A methionine on a loop of the target, a DUF1349 domain-containing protein from Gordonia, lay where both interface helices of a 72-residue minibinder met its surface.

Target sequence: MSFRWIPTNVLGLETPEGSFVRAYTESFELAFEGQSMEWGYPGFAAASPPGTDERIRLVASDSQTSRVVNTLFLRPLRREDSDDRSRLIVCRSELLSIEQRSDGGGVTWRNIGNRWAYPITIEFVRTGERLPPADQHGPQTTPFTSMFGSWQVSFFDRLGMGPENRADHIACNALPPNPDLPRVGVETGPEPWPVLPPSPGWPANGL

Starting binder: MFLRRDYDRLSKEEQLEYLIKEFVKYQRKFGNKKNKEEIIEFFIWLLENNFPKEVKDYSVDELKELIKEYMK

In silico complex, binder last:
């Protein structure tokens, strides 16, 4: 799984906030896929509100033997700030390849690009004495150290499945097309679509 | 919407049933206590916009009754 953040004026991706929001969102997606908090980055559990482990384990049991490769695209849409609290909406879309086995025993890939962009909500509080580190970018898909400082997530929702999210669904899907996604489609072929490199990514060595 | 990895191998009826079950599961765990009618209308709107093939053979009233059955 690779994460590509699309720069907007809503979130400075290499600021302390940028590091925190990126690290938490990426950790939640990894933990959700792996059905365990342990797949998150160092400090993910400590930065999470109570009950996050239960929320991550809501994925239905899947009898798939299929391999999956994906790139997630994350586009900060809007924010609301009050005192030490922030609420951000981030549009999530995905480049997804699913391994399929045919009746003939051959392997093909179902490549899925232009899916509906879903609004993620993250709410967090800037508490305590330690800031998340700034200036985090590079070739690594994951960081080696905590990116959370002493900040805390108070709410996280990756699905946006309530009536209150309708406006953000509309807004996410009205944005200019992502040039890294196919215009329309599901495509079956002998190879998966490439997993794209992380952006901004994480340092090769600690900064 | 989160999808199971074998979603595209399901029949249209199985796809719709899966989407409804996942929506209901989400509402039970994460939903605020809100007007059920508003929640159902939102979900139909989402289905029509994101999963048009799965719902094309259903009327709005049929979808409402089916969703209500799972929300019991």

That residue, M161, touched binder Y26 on helix 1 and F42 and L46 on helix 2. Each trial was compared with the parent, meaning the best design up to that point. All structures, gains, losses and ties here were computed, not measured.

## Trial 1: L46F

For L46F, the predicted outcome was a gain of affinity. The leucine on helix 2 had reached only target M161, whereas phenylalanine also touched W116, Y118 and H169. The larger ring probably filled this aromatic patch better, outweighing the loss of binder R5's salt bridge to target E33. The substitution was kept.

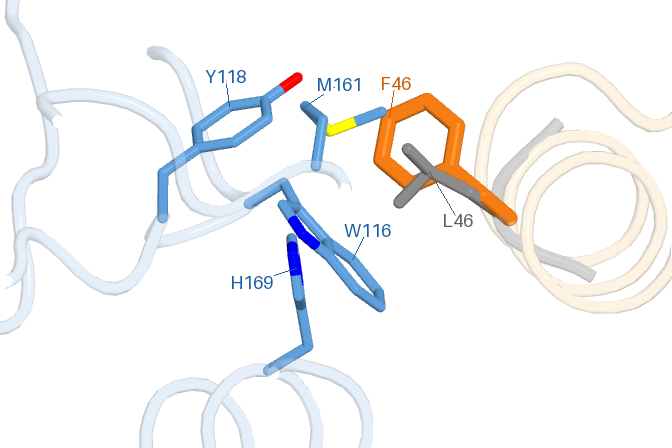
L46F beside target W116, Y118, M161 and H169, with the old side chain gray, the new one orange and target residues blue. Here and below, any dashes link polar atoms that lie close in one sampled model; only those that persist from model to model count as bonds in the text.

## Trial 2: F23W, F42Q

F23W and F42Q were evaluated together, and the computed call was strongly unfavorable. No reliable pose emerged. Binder F23 had touched target M161, while F42 had covered M161, G162, P163, R166 and H169. Polar glutamine plausibly made a poor replacement for that ring, though the bulkier tryptophan may have contributed.

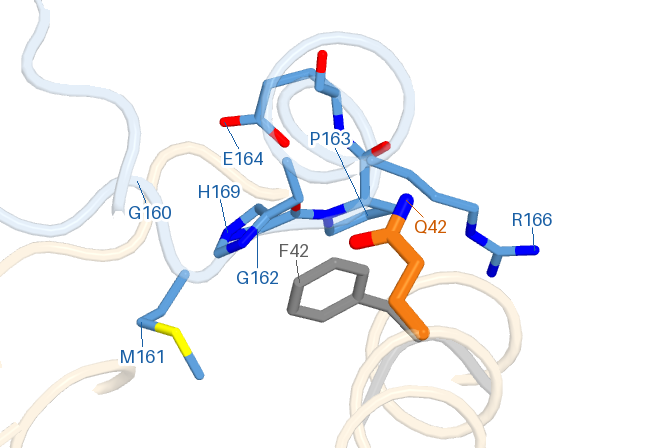
F42Q laid onto the parent's pose, near target M161, P163, R166 and H169.

## Trial 3: F23A, K29L

F23A with K29L rendered the binder more potent at binding, as modelled. On helix 1, K29 had hydrogen-bonded to the backbone of target R57, whereas leucine rested against L58 and V59, a likely better match for those aliphatic side chains. A23 only grazed target M161, and binder Y26 gained a hydrogen bond to the backbone of target R158. Both substitutions went forward, their separate shares unknown.

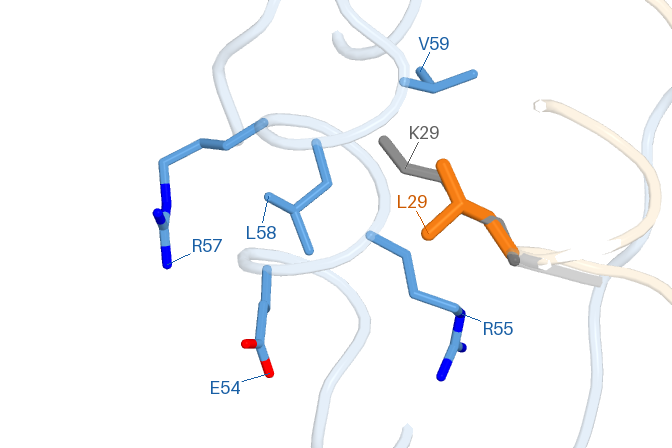
K29L near target R57, L58 and V59.

## Trial 4: N32R

Compared with the parent, N32R produced tighter predicted binding. This loop asparagine had hydrogen-bonded to target E164. Arginine lay along F155 and E164 and formed a salt bridge with E123. Its reach and charge apparently more than paid for approaching the positive target R87, and it joined the parent.

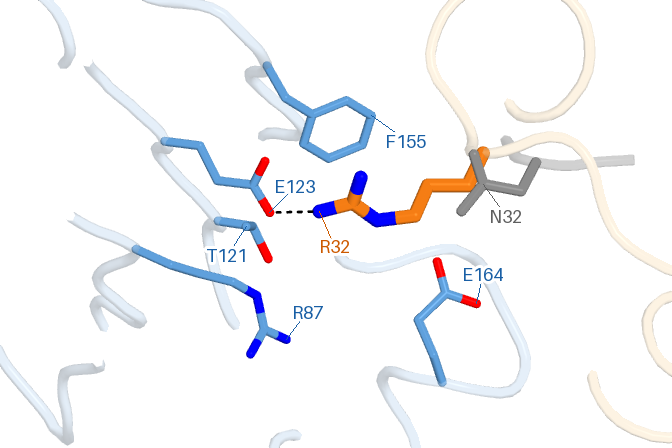
N32R among target R87, E123, F155 and E164.

## Trial 5: D8A, K25E, Q27I, N50D

The prediction for D8A, K25E, Q27I and N50D was a large loss of affinity. A8 gave up the salt bridge to target R110, and E25 lost hold of V59. I27 packed against target M161, while D50 traded a hydrogen bond with R115 for one with Y118. Binder F46 also slipped off target H169. The lost contacts may have added up, but no single substitution could be blamed.

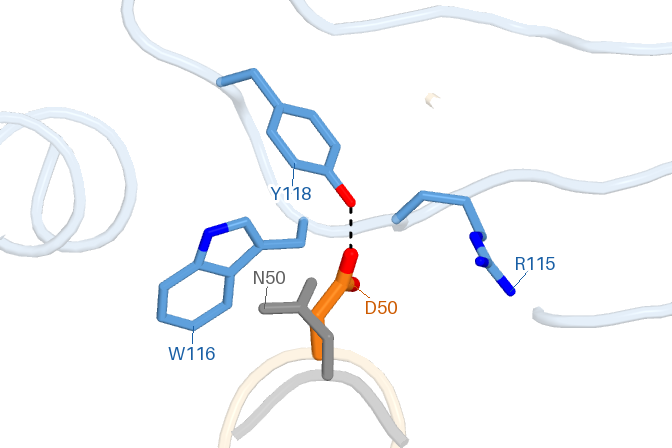
N50D beside target R115, W116 and Y118.

## Trial 6: F2R

When F2R was assessed for binding, the computed call was neutral. In the binder's N-terminal loop, phenylalanine had only brushed target Y118, L159 and M161. Arginine formed a salt bridge with E33 and touched V68, but the cost of desolvating the charges may have cancelled the benefit. The parent stood.

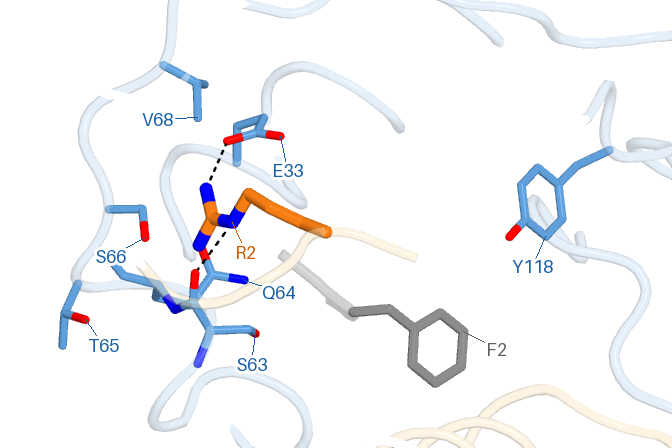
F2R near target E33, V68 and Y118.

## Trial 7: R5P

R5P was expected to leave the binder about as potent at binding as the parent. Arginine had touched target S66. Proline kept that contact, reached I98 and hydrogen-bonded to Q100 through its backbone. The added contacts brought no clear advantage, and the substitution was not kept.

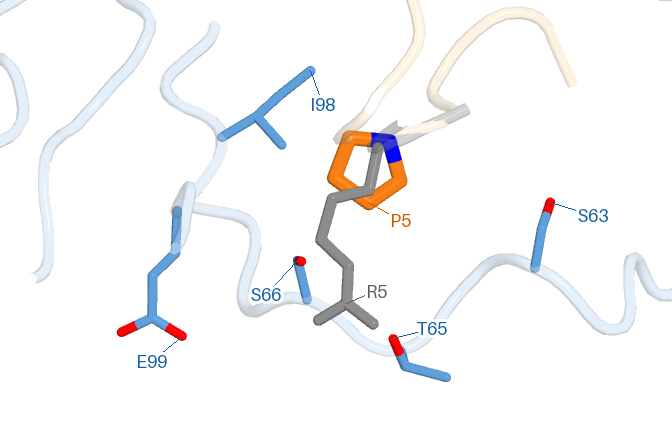
R5P beside target S66 and I98.

## Trial 8: R5H, F42T

R5H with F42T produced much looser predicted binding than the parent. The variant could not be placed with confidence. Since position 5 had tolerated proline, suspicion fell on stripping F42's ring from the target surface around M161 and P163, although this pair did not isolate it.

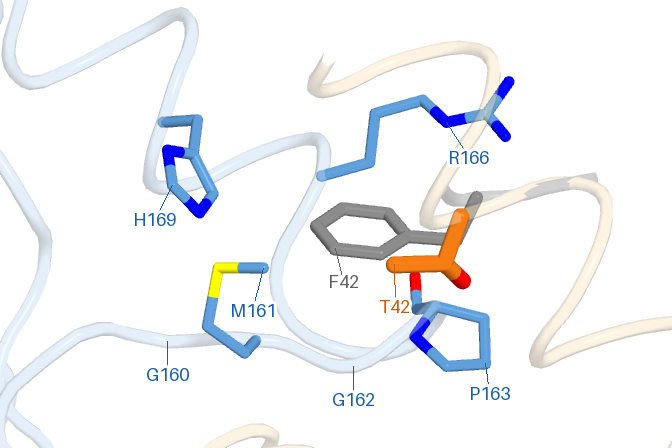
F42T laid onto the parent's pose, near target M161, G162, P163 and H169.

## Trial 9: Y26F, F30A, R32H, W45Q

For Y26F, F30A, R32H and W45Q, predicted affinity fell sharply, and no dependable pose remained. In the parent, Y26 had hydrogen-bonded to target D157 and R158, and F30 had nestled among target F28, F32, R55, I56 and V59. Binder R32 had paired with target E123, and W45 had covered R166, H169 and I170. Removing a hydroxyl, two aromatic side chains and a charge together probably cost too much support.

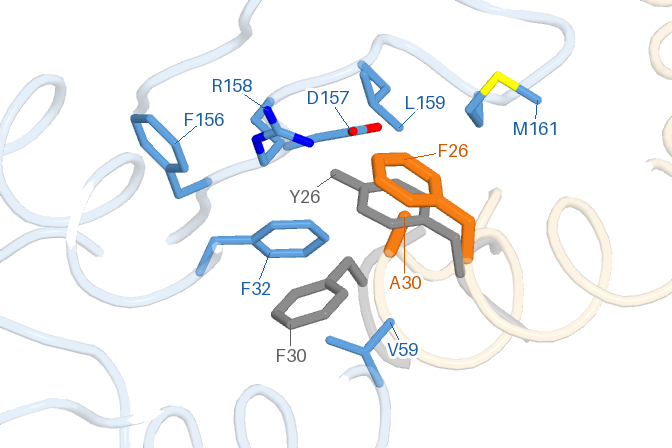
Y26F and F30A laid onto the parent's pose, near target F32, V59, D157 and R158.

## Trial 10: L29T

L29T was evaluated next, and its modelled effect on binding was neutral. Threonine still touched target R55 and V59 but lost L58 and the backbone hydrogen bond to R55. Binder W45 picked up target W116, which may have compensated. Leucine stayed.

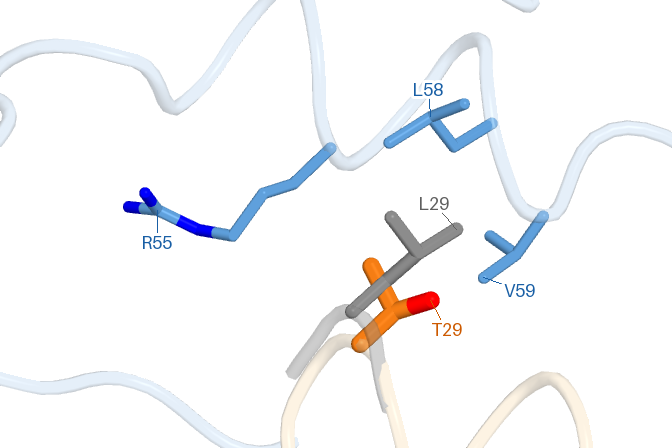
L29T against target R55, L58 and V59.

## Trial 11: K25L

K25L left predicted binding potency roughly equal to the parent's. Leucine preserved the packing against target V59 but not lysine's hydrogen bond to its backbone, suggesting that this bond was worth little on balance. Lysine was retained.

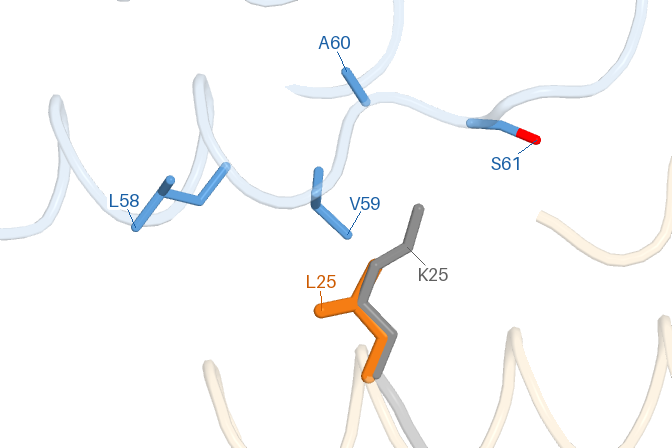
K25L near target L58, V59 and A60.

## Trial 12: D8Y, Y26E, K34S, N50A

Together, D8Y, Y26E, K34S and N50A produced tighter computed binding. Y8 exchanged the salt bridge with target R110 for packing across R110, I112 and V186. E26 gave up tyrosine's hydrogen bonds for a salt bridge with target R158, despite the nearby negative D157. S34 kept target P163 but lost E164, and A50 kept W116 but lost a hydrogen bond to R115.

Broader packing at position 8 and the charge pair at 26 were plausible causes, though neither was tested alone. All four substitutions were carried forward.

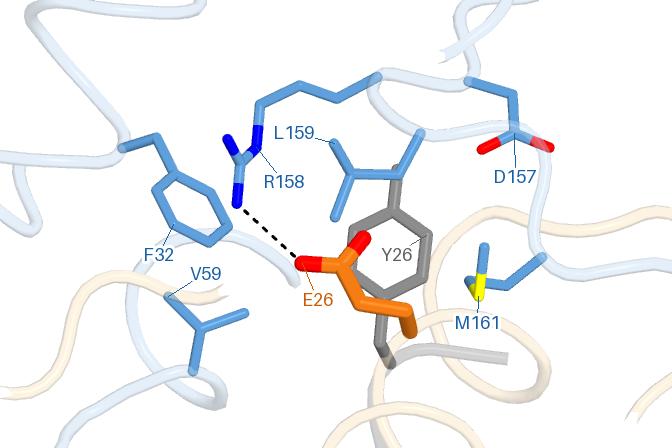
Y26E among target F32, D157, R158, L159 and M161.

## Trial 13: R5P, A23I, E48K, N49E

The predicted outcome of R5P, A23I, E48K and N49E was essentially unchanged affinity. P5 kept target S66 and I98 but lost Q64 and V68, while I23 made fuller contact with M161, so these effects may have offset each other. Position 48 still had no stable partner, and position 49 stayed on target W116. None was adopted.

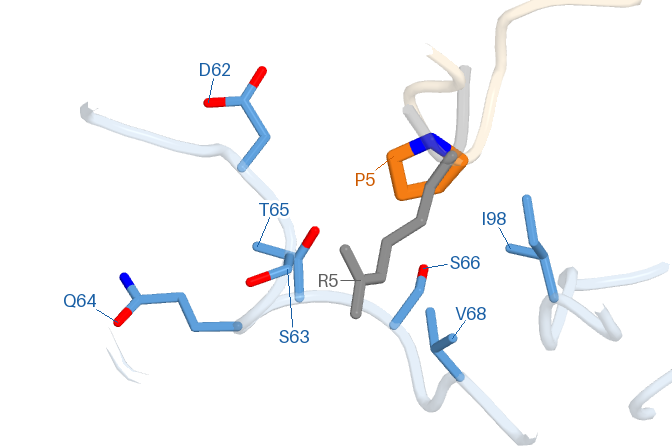
R5P near target Q64, S66, V68 and I98.

## Trial 14: N49E

Assessed on its own, N49E drew a neutral call for predicted binding. Glutamate leaned on target W116 as asparagine had, so this helix 2 contact seemed indifferent to the added charge. The parent was unchanged.

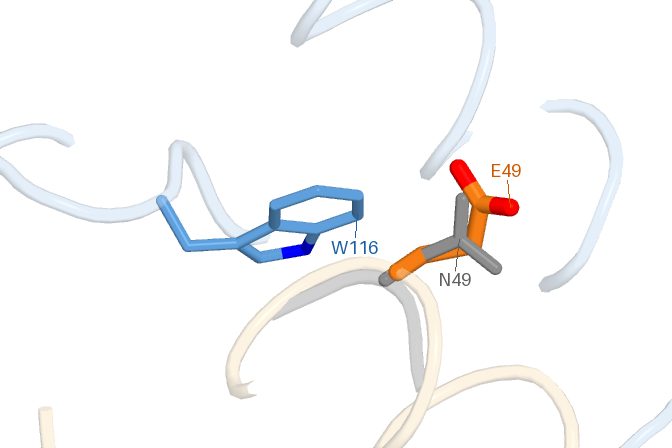
N49E beside target W116.

## Trial 15: F42I, F46T

F42I with F46T was predicted to render the binder far less potent at binding. I42 kept most of its target neighbors but lost H169. T46 held only M161, losing W116, Y118 and H169. These shorter, branched side chains apparently could not span the surface the rings had covered, and both phenylalanines stayed.

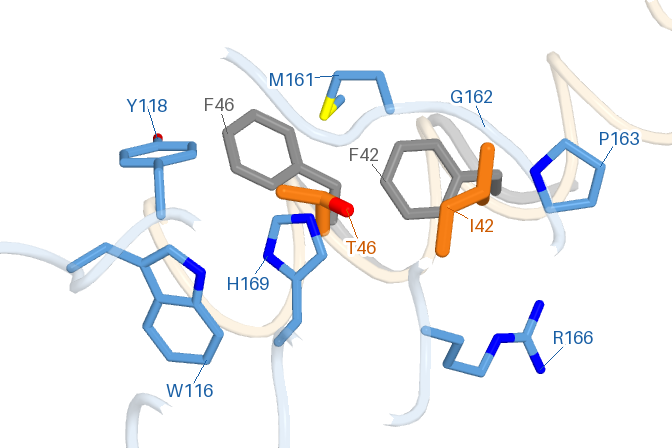
F42I and F46T facing target W116, Y118, M161 and H169.

## Trial 16: A23L, I39Q, F46W, F51V

Relative to the parent, A23L, I39Q, F46W and F51V gave much looser modelled binding, and the pose moved. W46 hydrogen-bonded to target Y118 but lost W116 and H169, and V51 no longer reached R115. L23 found no stable partner, while Q39 hydrogen-bonded to the backbone of target M161. Tryptophan may have been too large for the site, but the accompanying substitutions left that uncertain.

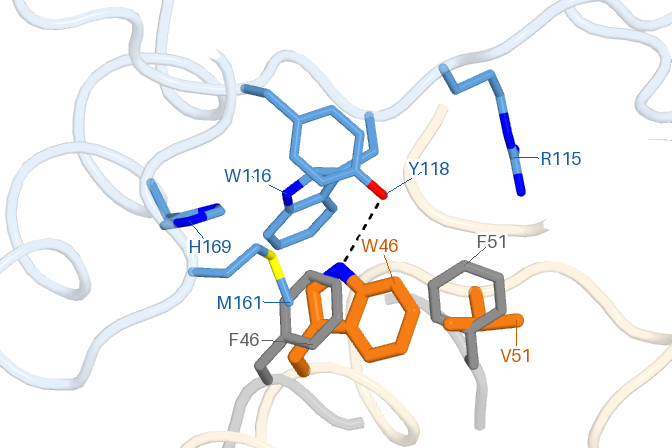
F46W and F51V near target R115, W116, Y118 and H169.

## What the target wanted

The best design came from trial 12, with predicted binding far better than the start. It carried D8Y, F23A, Y26E, K29L, N32R, K34S, L46F and N50A.

Final binder: MFLRRDYYRLSKEEQLEYLIKEAVKEQRLFGRKSNKEEIIEFFIWFLENAFPKEVKDYSVDELKELIKEYMK

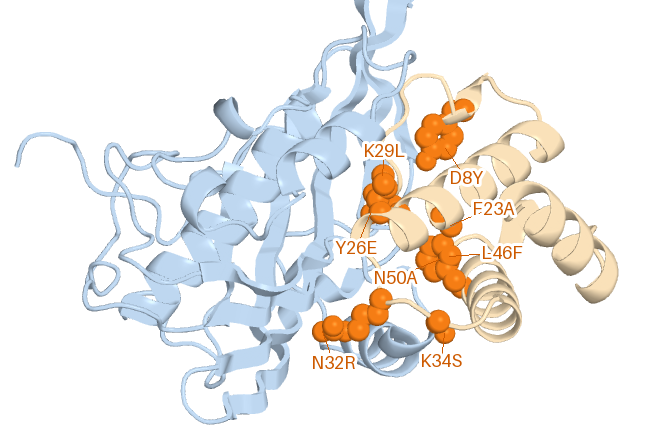
The final complex, with the target pale blue, the binder pale orange and side chains that differ from the start as orange spheres.

The predictions favored an aromatic face on binder helix 2, with F42 over target M161 to P163, F46 among W116, Y118 and H169, and W45 alongside. On helix 1 they favored hydrophobic L29 and F30 around target V59, although threonine also served at 29. In the connecting loop, they favored an arginine at 32 reaching target E123. Only F46 and R32 showed their benefit singly. Binder Y8 over target I112 and V186, and E26 opposite R158, belonged to a favorable group.

Substitutions that left predicted binding level at binder positions 2, 5, 25 and 49 suggested room for variation, and showed that an extra contact need not help. The main thing to avoid was disturbing the phenylalanines at 42 and 46: every variant that replaced either, always alongside another change, was predicted to bind far worse.